# Reading the interface between an antibody Fv and a NUDIX protein

The starting design is an antibody Fv that sits across helices and neighbouring loops of its target, a NUDIX domain-containing protein from a Caldilineaceae bacterium. Every structure here is computed, and every binding verdict is a prediction from the modelled interface, not a measurement.

Target sequence: MNEPEMTTWDGKTVSRTEPHGASIIVYRQNDKVIELLILHRAHADEPNGDWAWTPPSGARYPGEEPADCARRELWEETGLRLDIRYIPRAVQSWYLYAAQAAPHDEIVLDGEHDQYAWAPVAEAVRRCRPAPVSDGIQTVVDALGL

Starting design: VH: DVQLQESGPSLVKPSQTLSLTCSVTGDSLKSRLESWIRKFPGNRLEYMGYVASEGTTNYNPSLKSRISITRDTSKNQYYLDLNSVTTEDTATYYCANLRLSYWGQGTLVTVSA VL: DIVLTQSPATLSVTPGNSVSLSCRASQSVDFFLHWYQQKSHESPRLLIKYARILESGIPSRFSGSGSGTDFTLSINSVETEDFGMYFCQQPGSNPYTFGGGTKLEIK

Here is the predicted structure of the unmutated complex.
Amino acid sequence: MNEPEMTTWDGKTVSRTEPHGASIIVYRQNDKVIELLILHRAHADEPNGDWAWTPPSGARYPGEEPADCARRELWEETGLRLDIRYIPRAVQSWYLYAAQAAPHDEIVLDGEHDQYAWAPVAEAVRRCRPAPVSDGIQTVVDALGL
Amino acid sequence: DVQLQESGPSLVKPSQTLSLTCSVTGDSLKSRLESWIRKFPGNRLEYMGYVASEGTTNYNPSLKSRISITRDTSKNQYYLDLNSVTTEDTATYYCANLRLSYWGQGTLVTVSA
Amino acid sequence: DIVLTQSPATLSVTPGNSVSLSCRASQSVDFFLHWYQQKSHESPRLLIKYARILESGIPSRFSGSGSGTDFTLSINSVETEDFGMYFCQQPGSNPYTFGGGTKLEIK
């Protein structure tokens, strides 16, 4: 299938049709605490500013199914291969997925990220900015009762 | 763009350690994770292992007792050490990024008495 | 280990004709399957990633299909520059593995 294209600032060809990408809210249960995986971008303008900390996420290639995009981005950015669950919402420009990791799952970051953290839900929501990012996290948390 | 270049000896004697260096130039963020791959005579490719940005390593189990992959981030260099080599380790050795989208040109290492 | 079996081992073709190369995995690799070209005295070159996604800079006559265990690389209207070795590779399960290769040669 040939789908309209556009190019990101880093030269990556991506889909012009919605959704333009996906985010994967990865959670684990560590004893009594639910923790979410958040990643730090290596080239963040400010170390803790907007877009510095996000869940695994990325843009969809032309013709790529949204769920395939999510599983690919999860694997590329974290080395994880997990079952994903689509979390519907009104926003159609960016899809949300959830995935459960085991406490001992290892993270292997790609070159675009330099740090990661397993953070409690409230902390993840506070650290991941701007509002579209934290709203996405909250949507998944609410949907799953986390 | 990222460029990778292997260097090291082209001839190694049996029982010695094969030591290679991968030098990385260009966008160093795309090359934070480095893999080593080898191609045997007869066109068989074997993934050897990687080292991640945080220092985590993952080695092919067939090489686990003999292989070490390390890095020096201040020099943008990655190193392969393969201990106790035999003639069966004769191959062309490549360094590449984790996703194997950028490869060095390769270096032939012959293990011979 | 996941074994990738490529067939045929050698494929002879007249330039201008189209070909398909097969890669079969011993267990499901989902869509985690890459295709590489390697010409004599050159490094492998990534063509297709994740079974179906064309790498930037690769001619559109190359395409990939399949999922799970059965994968195909297709080359429409083979050009003389396309002759060489083709490898599939699974990047999803350790240890990562390669197929044995298909040699594409002029008929």
């Amino acid at each position: 299938m040939n789908e309209p294209e556009m190019t990101t600032w880093d030269g990556k060809t991506v889909s012009r049709t919605e959704p333009h990408g996906a985010s994967i809210i990865v959670y684990r249960q560590n004893d009594k605490v639910i923790e979410l995986l958040i990643l730090h971008r290596a080239h963040a303008d400010e170390p803790n500013g907007d877009w510095a900390w996000t869940p695994p996420s990325g843009a969809r290639y032309p013709g790529e199914e949204p769920a395939d995009c999510a599983r690919r981005e999860l694997w590329e950015e974290t080395g994880l291969r997990l079952d994903i669950r689509y979390i519907p919402r009104a926003v159609q420009s960016w899809y949300l997925y959830a995935a459960q990791a085991a406490p001992h799952d290892e993270i292997v970051l790609d070159g675009e990220h330099d740090q990661y953290a397993w953070a409690p839900v409230a902390e993840a929501v506070r650290r991941c900015r701007p509002a579209p990012v934290s709203d996405g996290i909250q949507t998944v948390v609410d949907a799953l009762g986390l | 763009d990222v460029q990778l270049q292997e260097s090291g000896p082209s001839l190694v004697k049996p029982s010695q350690t094969l030591s290679l260096t991968c030098s990385v130039t260009g966008d160093s963020l795309k090359s934070r994770l480095e893999s080593w791959i080898r191609k045997f005579p007869g066109n068989r490719l074997e993934y050897m292992g990687y080292v991640a940005s945080e220092g985590t390593t993952n080695y092919n189990p067939s090489l686990k007792s003999r292989i070490s992959i390390t890095r020096d981030t201040s020099k943008n260099q990655y190193y392969l050490d393969l201990n106790s080599v035999t003639t069966e380790d004769t191959a062309t050795y490549y360094c590449a990024n984790l996703r194997l989208s950028y490869w060095g040109q390769g270096t032939l290492v012959t293990v011979s008495a | 280990d996941i074994v990738l079996t490529q067939s045929p081992a050698t494929l002879s073709v007249t330039p201008g004709n189209s070909v398909s190369l097969s890669c079969r995995a011993s267990q499901s690799v989902d869509f985690f399957l890459h295709w590489y070209q390697q010409k004599s005295h050159e490094s492998p070159r990534l063509l297709i990633k994740y079974a179906r996604i064309l790498e930037s800079g690769i001619p559109s006559r190359f395409s990939g299909s399949g999922s799970g265990t059965d994968f195909t690389l297709s080359i429409n209207s083979v050009e003389t520059e396309d002759f060489g070795m083709y490898f599939c590779q699974q990047p999803g399960s350790n240890p990562y593995t390669f197929g044995g290769g298909t040699k594409l040669e002029i008929k």

Residues are numbered sequentially along each chain, not by an antibody scheme.

The light chain covers the target's helical face. Light-chain F32, Y50 and P91 gather around target W75, joined by heavy-chain R99. Light-chain D30 and R52 form salt bridges with target R71 and D68 respectively, light-chain K49 meets target Y61, and CDR-L3 hydrogen-bonds to target R81. CDR-H1 rests on the target's loops at H43, D110 and G111.

Each candidate is made from and compared with the baseline, the best design so far.

## Heavy-chain L33→N + heavy-chain R99→D + light-chain K49→N

Would you expect these mutations to make a weaker binder or a stronger one?

A far weaker one is predicted, so the baseline stays. Heavy-chain L33 originally lies against target D110, heavy-chain R99 contacts target W75 and E76, and light-chain K49 hydrogen-bonds to target Y61. The candidate has no reliable placement, so its contacts are unknown. An aspartate near target E76 could be repelled, but any of the three mutations may contribute.

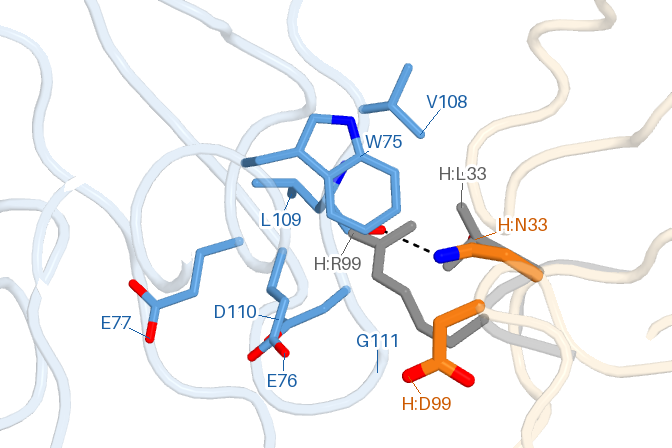
Heavy-chain L33→N and R99→D near target W75, E76 and D110, with old side chains gray, new ones orange and target residues blue. Only one of the repeated predictions is pictured each time, with dashes for its possible hydrogen bonds; the discussion ignores those that don't recur across predictions.

## Light-chain F31→I

Which bin fits this mutation: stronger binder, weaker binder or no change?

Essentially no change is predicted, and the baseline stays. The phenylalanine in CDR-L1 lies against target D68, R71 and R72, while isoleucine reaches only D68 and R72. The ring appears dispensable when a smaller hydrophobic side chain covers much of the same patch.

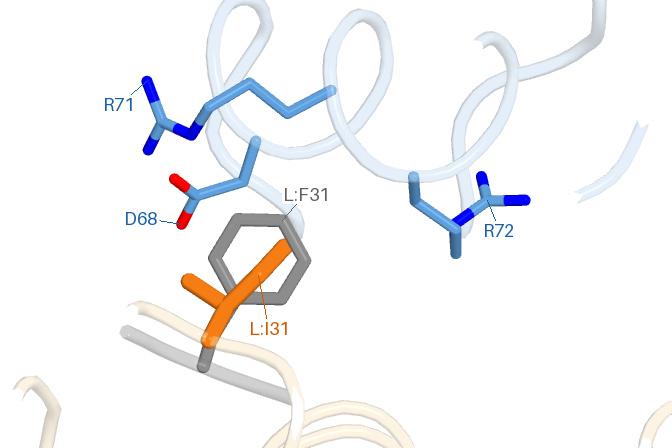
Light-chain F31→I beside target D68, R71 and R72.

## Heavy-chain T56→I + light-chain F31→I + light-chain P91→S

Does this candidate enhance binding to the target?

Yes, predicted binding improves, and all three mutations enter the baseline. In CDR-H2, T56 only grazes target E106, whereas the more hydrophobic isoleucine settles against E106 and V108. Light-chain S91 keeps proline's contact with target W75 and adds a backbone hydrogen bond to target R81. Light-chain I31 again touches target D68 and R72.

Elsewhere, heavy-chain R32 engages target D110 and heavy-chain R99 gains a salt bridge to target E76, while light-chain R52 loses its bridge to target D68. Since F31→I alone is neutral, the other mutations are likelier sources of the gain, though neither is isolated.

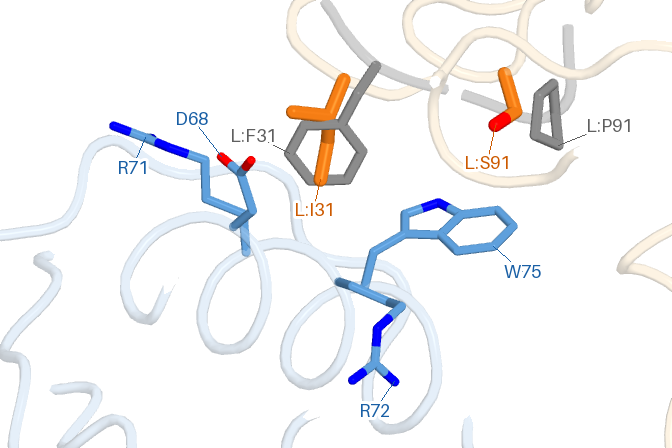
Light-chain F31→I and P91→S with target D68, R71, R72 and W75.

## Heavy-chain Y50→R + light-chain Y50→L + light-chain G92→R

What is the expected binding outcome relative to the baseline?

Binding is predicted to be impaired, and none is kept. Heavy-chain Y50 only brushes target V108. Its replacement forms a salt bridge with target E106 but lies near the like charge of target R81. Light-chain L50 still covers target R72, W75 and E76, without tyrosine's hydrogen bond to E76. Light-chain R92 trades glycine's backbone bond to target R81 for a salt bridge with target D83.

The Fv shifts, and although CDR-H3 gains contacts, heavy-chain R32 leaves target D110 and G111. The new salt bridges apparently cannot repay the combined disruption.

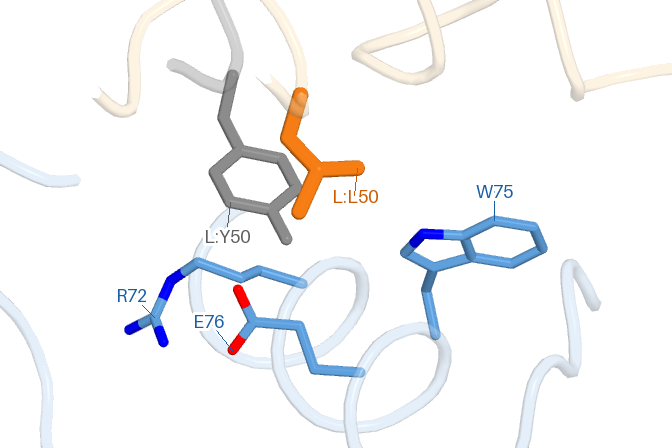
Light-chain Y50→L against target R72, W75 and E76.

## Heavy-chain L98→R

Keep or toss, as far as binding goes?

Keep: predicted binding improves, and this becomes the baseline. Leucine in CDR-H3 simply rests on target W75. Arginine preserves that contact and adds hydrogen bonds to the target backbone at E76 and V108. Its long stem probably replaces leucine's packing, while its tip donates hydrogen bonds to carbonyls in an acidic neighbourhood.

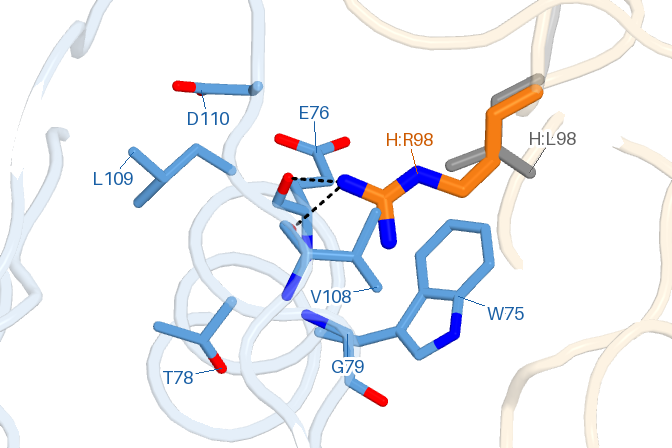
Heavy-chain L98→R among target W75, E76, V108 and D110.

## Heavy-chain E54→L + light-chain I31→K

Can you tell whether this pair weakens or strengthens the binder?

It weakens predicted binding greatly and is dropped. In the baseline, heavy-chain E54 skims target I107 and L109, and light-chain I31 lies on target D68 and R72. No dependable pose emerges for the candidate. Lysine might be repelled by target R71 and R72 despite the nearby D68, but its effect cannot be separated from the loss of the glutamate.

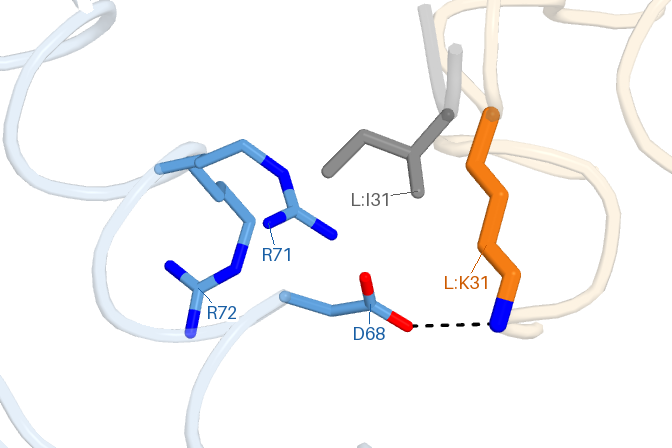
Light-chain I31→K near target D68, R71 and R72.

## Heavy-chain K30→L + heavy-chain R98→E + light-chain S91→Q

Where does this candidate belong: stronger, weaker or unchanged?

It is a much weaker binder by prediction, so the baseline holds. Heavy-chain L30 sits more closely on target G111 than lysine does, and light-chain Q91 retains serine's contacts with target W75 and R81. Heavy-chain E98, however, loses arginine's bonds to the target backbone and only grazes W75, E76, L109 and D110.

The pose moves, and the losses include the salt bridge from heavy-chain R99 to target D110. Repulsion between the new glutamate and the target's acids is a plausible cause, though it is not tested alone.

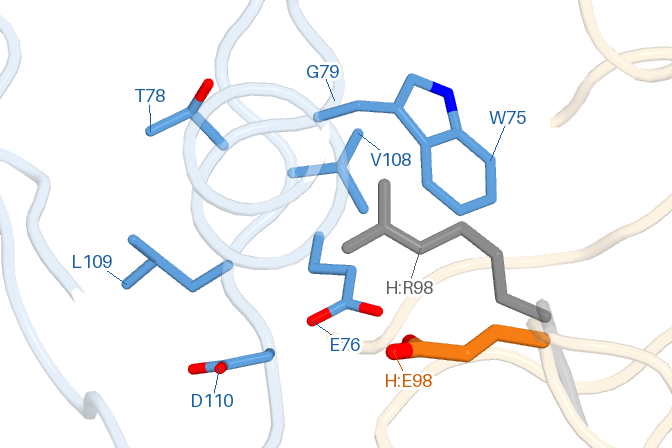
Heavy-chain R98→E with target W75, E76, L109 and D110.

## Heavy-chain L29→H

Does this mutation enhance binding?

No, predicted binding is about the same, and leucine stays. In this baseline the CDR-H1 leucine has no lasting target contact, and histidine finds none either. Heavy-chain R98 gains a bond to the backbone of target L109, while heavy-chain R32 loses one to that of target H113. The position seems peripheral enough to tolerate this swap.

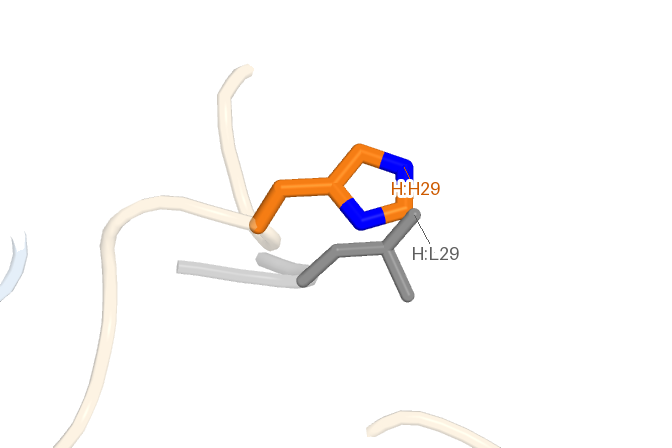
Heavy-chain L29→H, with no target residue close enough to draw.

## Light-chain K49→Y

How is this candidate expected to compare with the baseline?

Binding is expected to be severely impaired, so lysine remains. Although a framework residue, K49 both lies against target Y61 and hydrogen-bonds to it. With tyrosine, the Fv cannot be placed with confidence. This single mutation shows that the position is sensitive, perhaps because a rigid ring cannot fit where a flexible, charged lysine does.

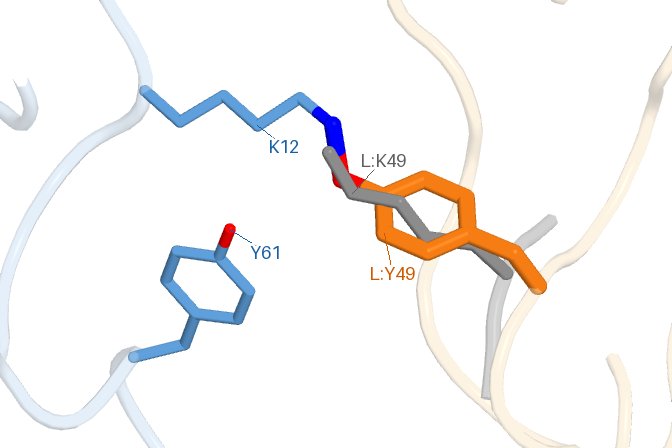
Light-chain K49→Y near target K12 and Y61.

## Heavy-chain Y50→A + light-chain D30→E

For binding, is this pair one to keep or to toss?

Toss: modelled binding worsens. Alanine removes heavy-chain Y50's faint contact with target V108. Light-chain D30 lies against target R71 and forms a salt bridge with it, whereas glutamate hardly touches it. Light-chain K49 also loses its packing against target Y61. Glutamate's extra length may spoil the geometry despite conserving charge, though removing the heavy-chain ring could matter too.

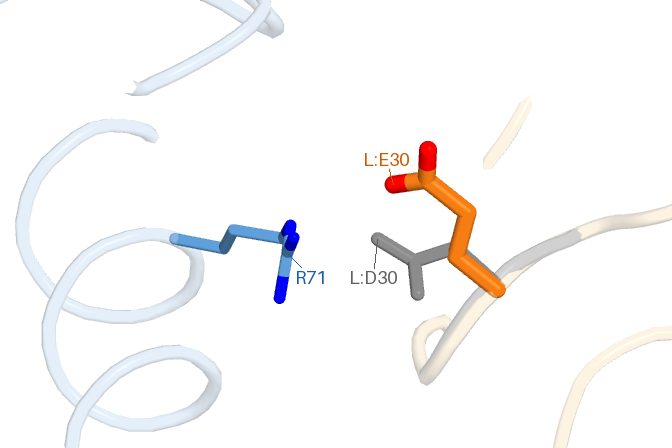
Light-chain D30→E beside target R71.

## Heavy-chain R98→Y

Would you say this makes the binder stronger, weaker or equivalent?

Weaker, by prediction, and arginine is retained. Tyrosine still rests on target W75 but lacks the bonds to the target backbone at E76 and V108. Neighbouring heavy-chain R99 exchanges its salt bridge with target E76 for a bond to that residue's backbone. Leucine and tyrosine both supply packing here, so arginine's advantage probably lies in its charged, hydrogen-bonding tip.

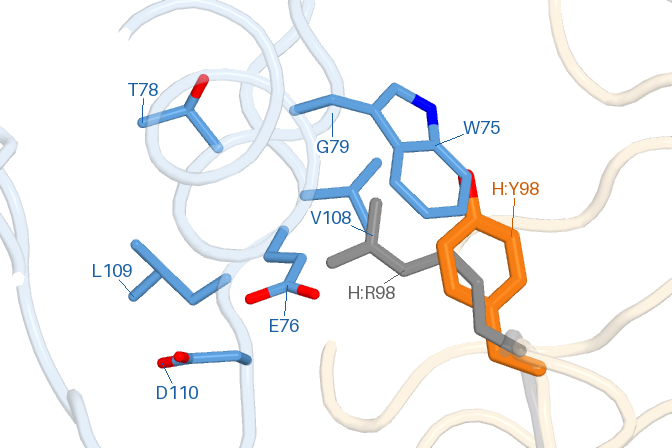
Heavy-chain R98→Y among target W75, E76 and V108.

## Light-chain R52→K + light-chain P95→N

Stronger binder, weaker binder or no change: which bin takes this pair?

A stronger binder is predicted, and both mutations join the baseline. Neither position holds a steady target contact immediately before or after the change. Nearby, light-chain S93 gains a backbone hydrogen bond to target R81, and light-chain N94 also bonds to R81. Heavy-chain R98 loses its bond to target V108.

Replacing proline may let CDR-L3 settle around target R81, but the contacts offer no direct explanation and neither mutation is isolated.

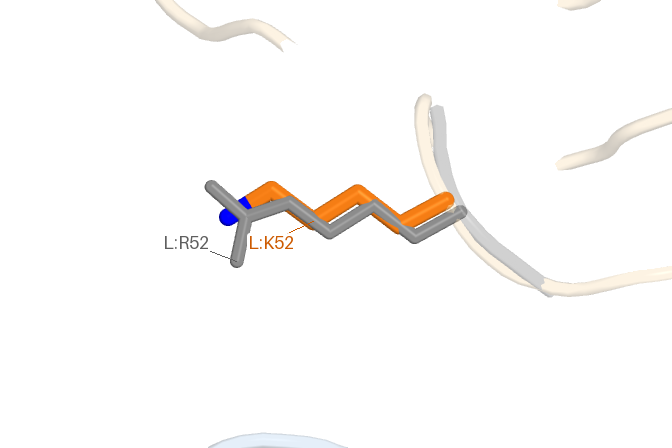
Light-chain R52→K, with no target residue near enough to show.

## Heavy-chain L29→F + heavy-chain E54→F + light-chain Y50→R

Is binding enhanced in this candidate?

No, predicted binding falls sharply, and the baseline stands. In that baseline, heavy-chain L29 touches target H43, heavy-chain E54 bonds to the backbone of target L109, and light-chain Y50 covers target R72, W75 and E76. The candidate yields no trustworthy pose. Phenylalanine cannot make glutamate's side-chain hydrogen bonds, and arginine would bring positive charge near target R72, but these causes remain conjecture.

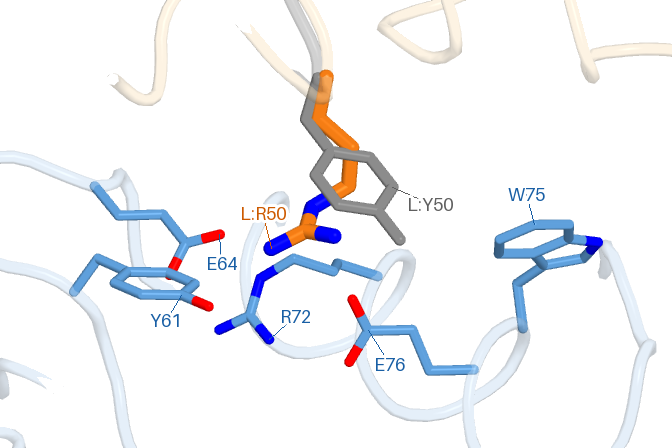
Light-chain Y50→R, laid onto the earlier design's pose, with target Y61, E64, R72, W75 and E76.

## Light-chain Y50→I

What binding outcome do you expect against the baseline?

A large impairment is predicted, so tyrosine stays. Isoleucine keeps contact with target R72 and W75 but loses both the packing and the hydrogen bond at E76. Heavy-chain R32 also loses its bonds to the target backbone at D110 and H113, and heavy-chain I56 leaves target V108. Hydrophobic bulk alone seems insufficient without tyrosine's reach and hydroxyl, which fits the earlier leucine candidate.

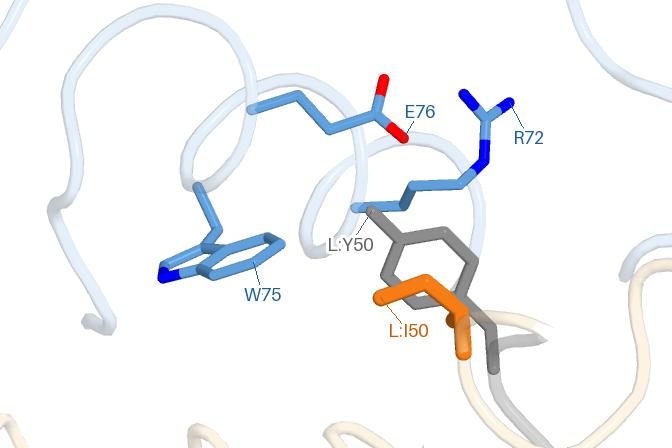
Light-chain Y50→I against target R72, W75 and E76.

## What this target wants from a binder

The best design carries heavy-chain T56→I + L98→R and light-chain F31→I + R52→K + P91→S + P95→N. It is predicted to bind far better than the start, with a confidently modelled interface.

Final design: VH: DVQLQESGPSLVKPSQTLSLTCSVTGDSLKSRLESWIRKFPGNRLEYMGYVASEGITNYNPSLKSRISITRDTSKNQYYLDLNSVTTEDTATYYCANRRLSYWGQGTLVTVSA VL: DIVLTQSPATLSVTPGNSVSLSCRASQSVDIFLHWYQQKSHESPRLLIKYAKILESGIPSRFSGSGSGTDFTLSINSVETEDFGMYFCQQSGSNNYTFGGGTKLEIK

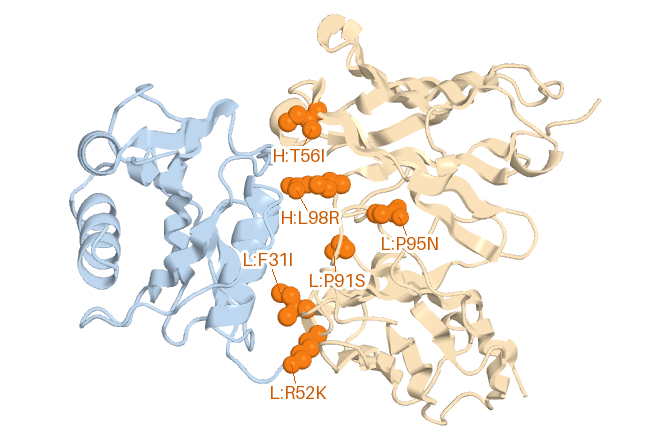
The whole final complex, with the target pale blue, the binder pale orange and side chains that differ from the start as orange spheres.

The predictions favor an interface centred on target W75 and E76. Light-chain F32, Y50 and Y96 supply aromatic packing on the tryptophan, and Y50 also hydrogen-bonds to the glutamate. Arginines suit the adjoining acidic surface: heavy-chain R98 and R32 bond to the target backbone, while heavy-chain R99 pairs with target E76 and D110.

Around that centre, they favor light-chain lysine at 49 for target Y61, light-chain aspartate at 30 for target R71, and a CDR-L3 that offers hydrogen bonds to target R81. Isoleucine fits at heavy-chain 56, and either isoleucine or phenylalanine serves at light-chain 31.

Single mutations argue against tyrosine at light-chain 49 or heavy-chain 98, and against isoleucine at light-chain 50. Less certainly, because the mutations come in groups, the predictions disfavor acids at heavy-chain 98 and 99, hydrophobic replacements for heavy-chain E54, and added positive charge beside target R71, R72 or R81.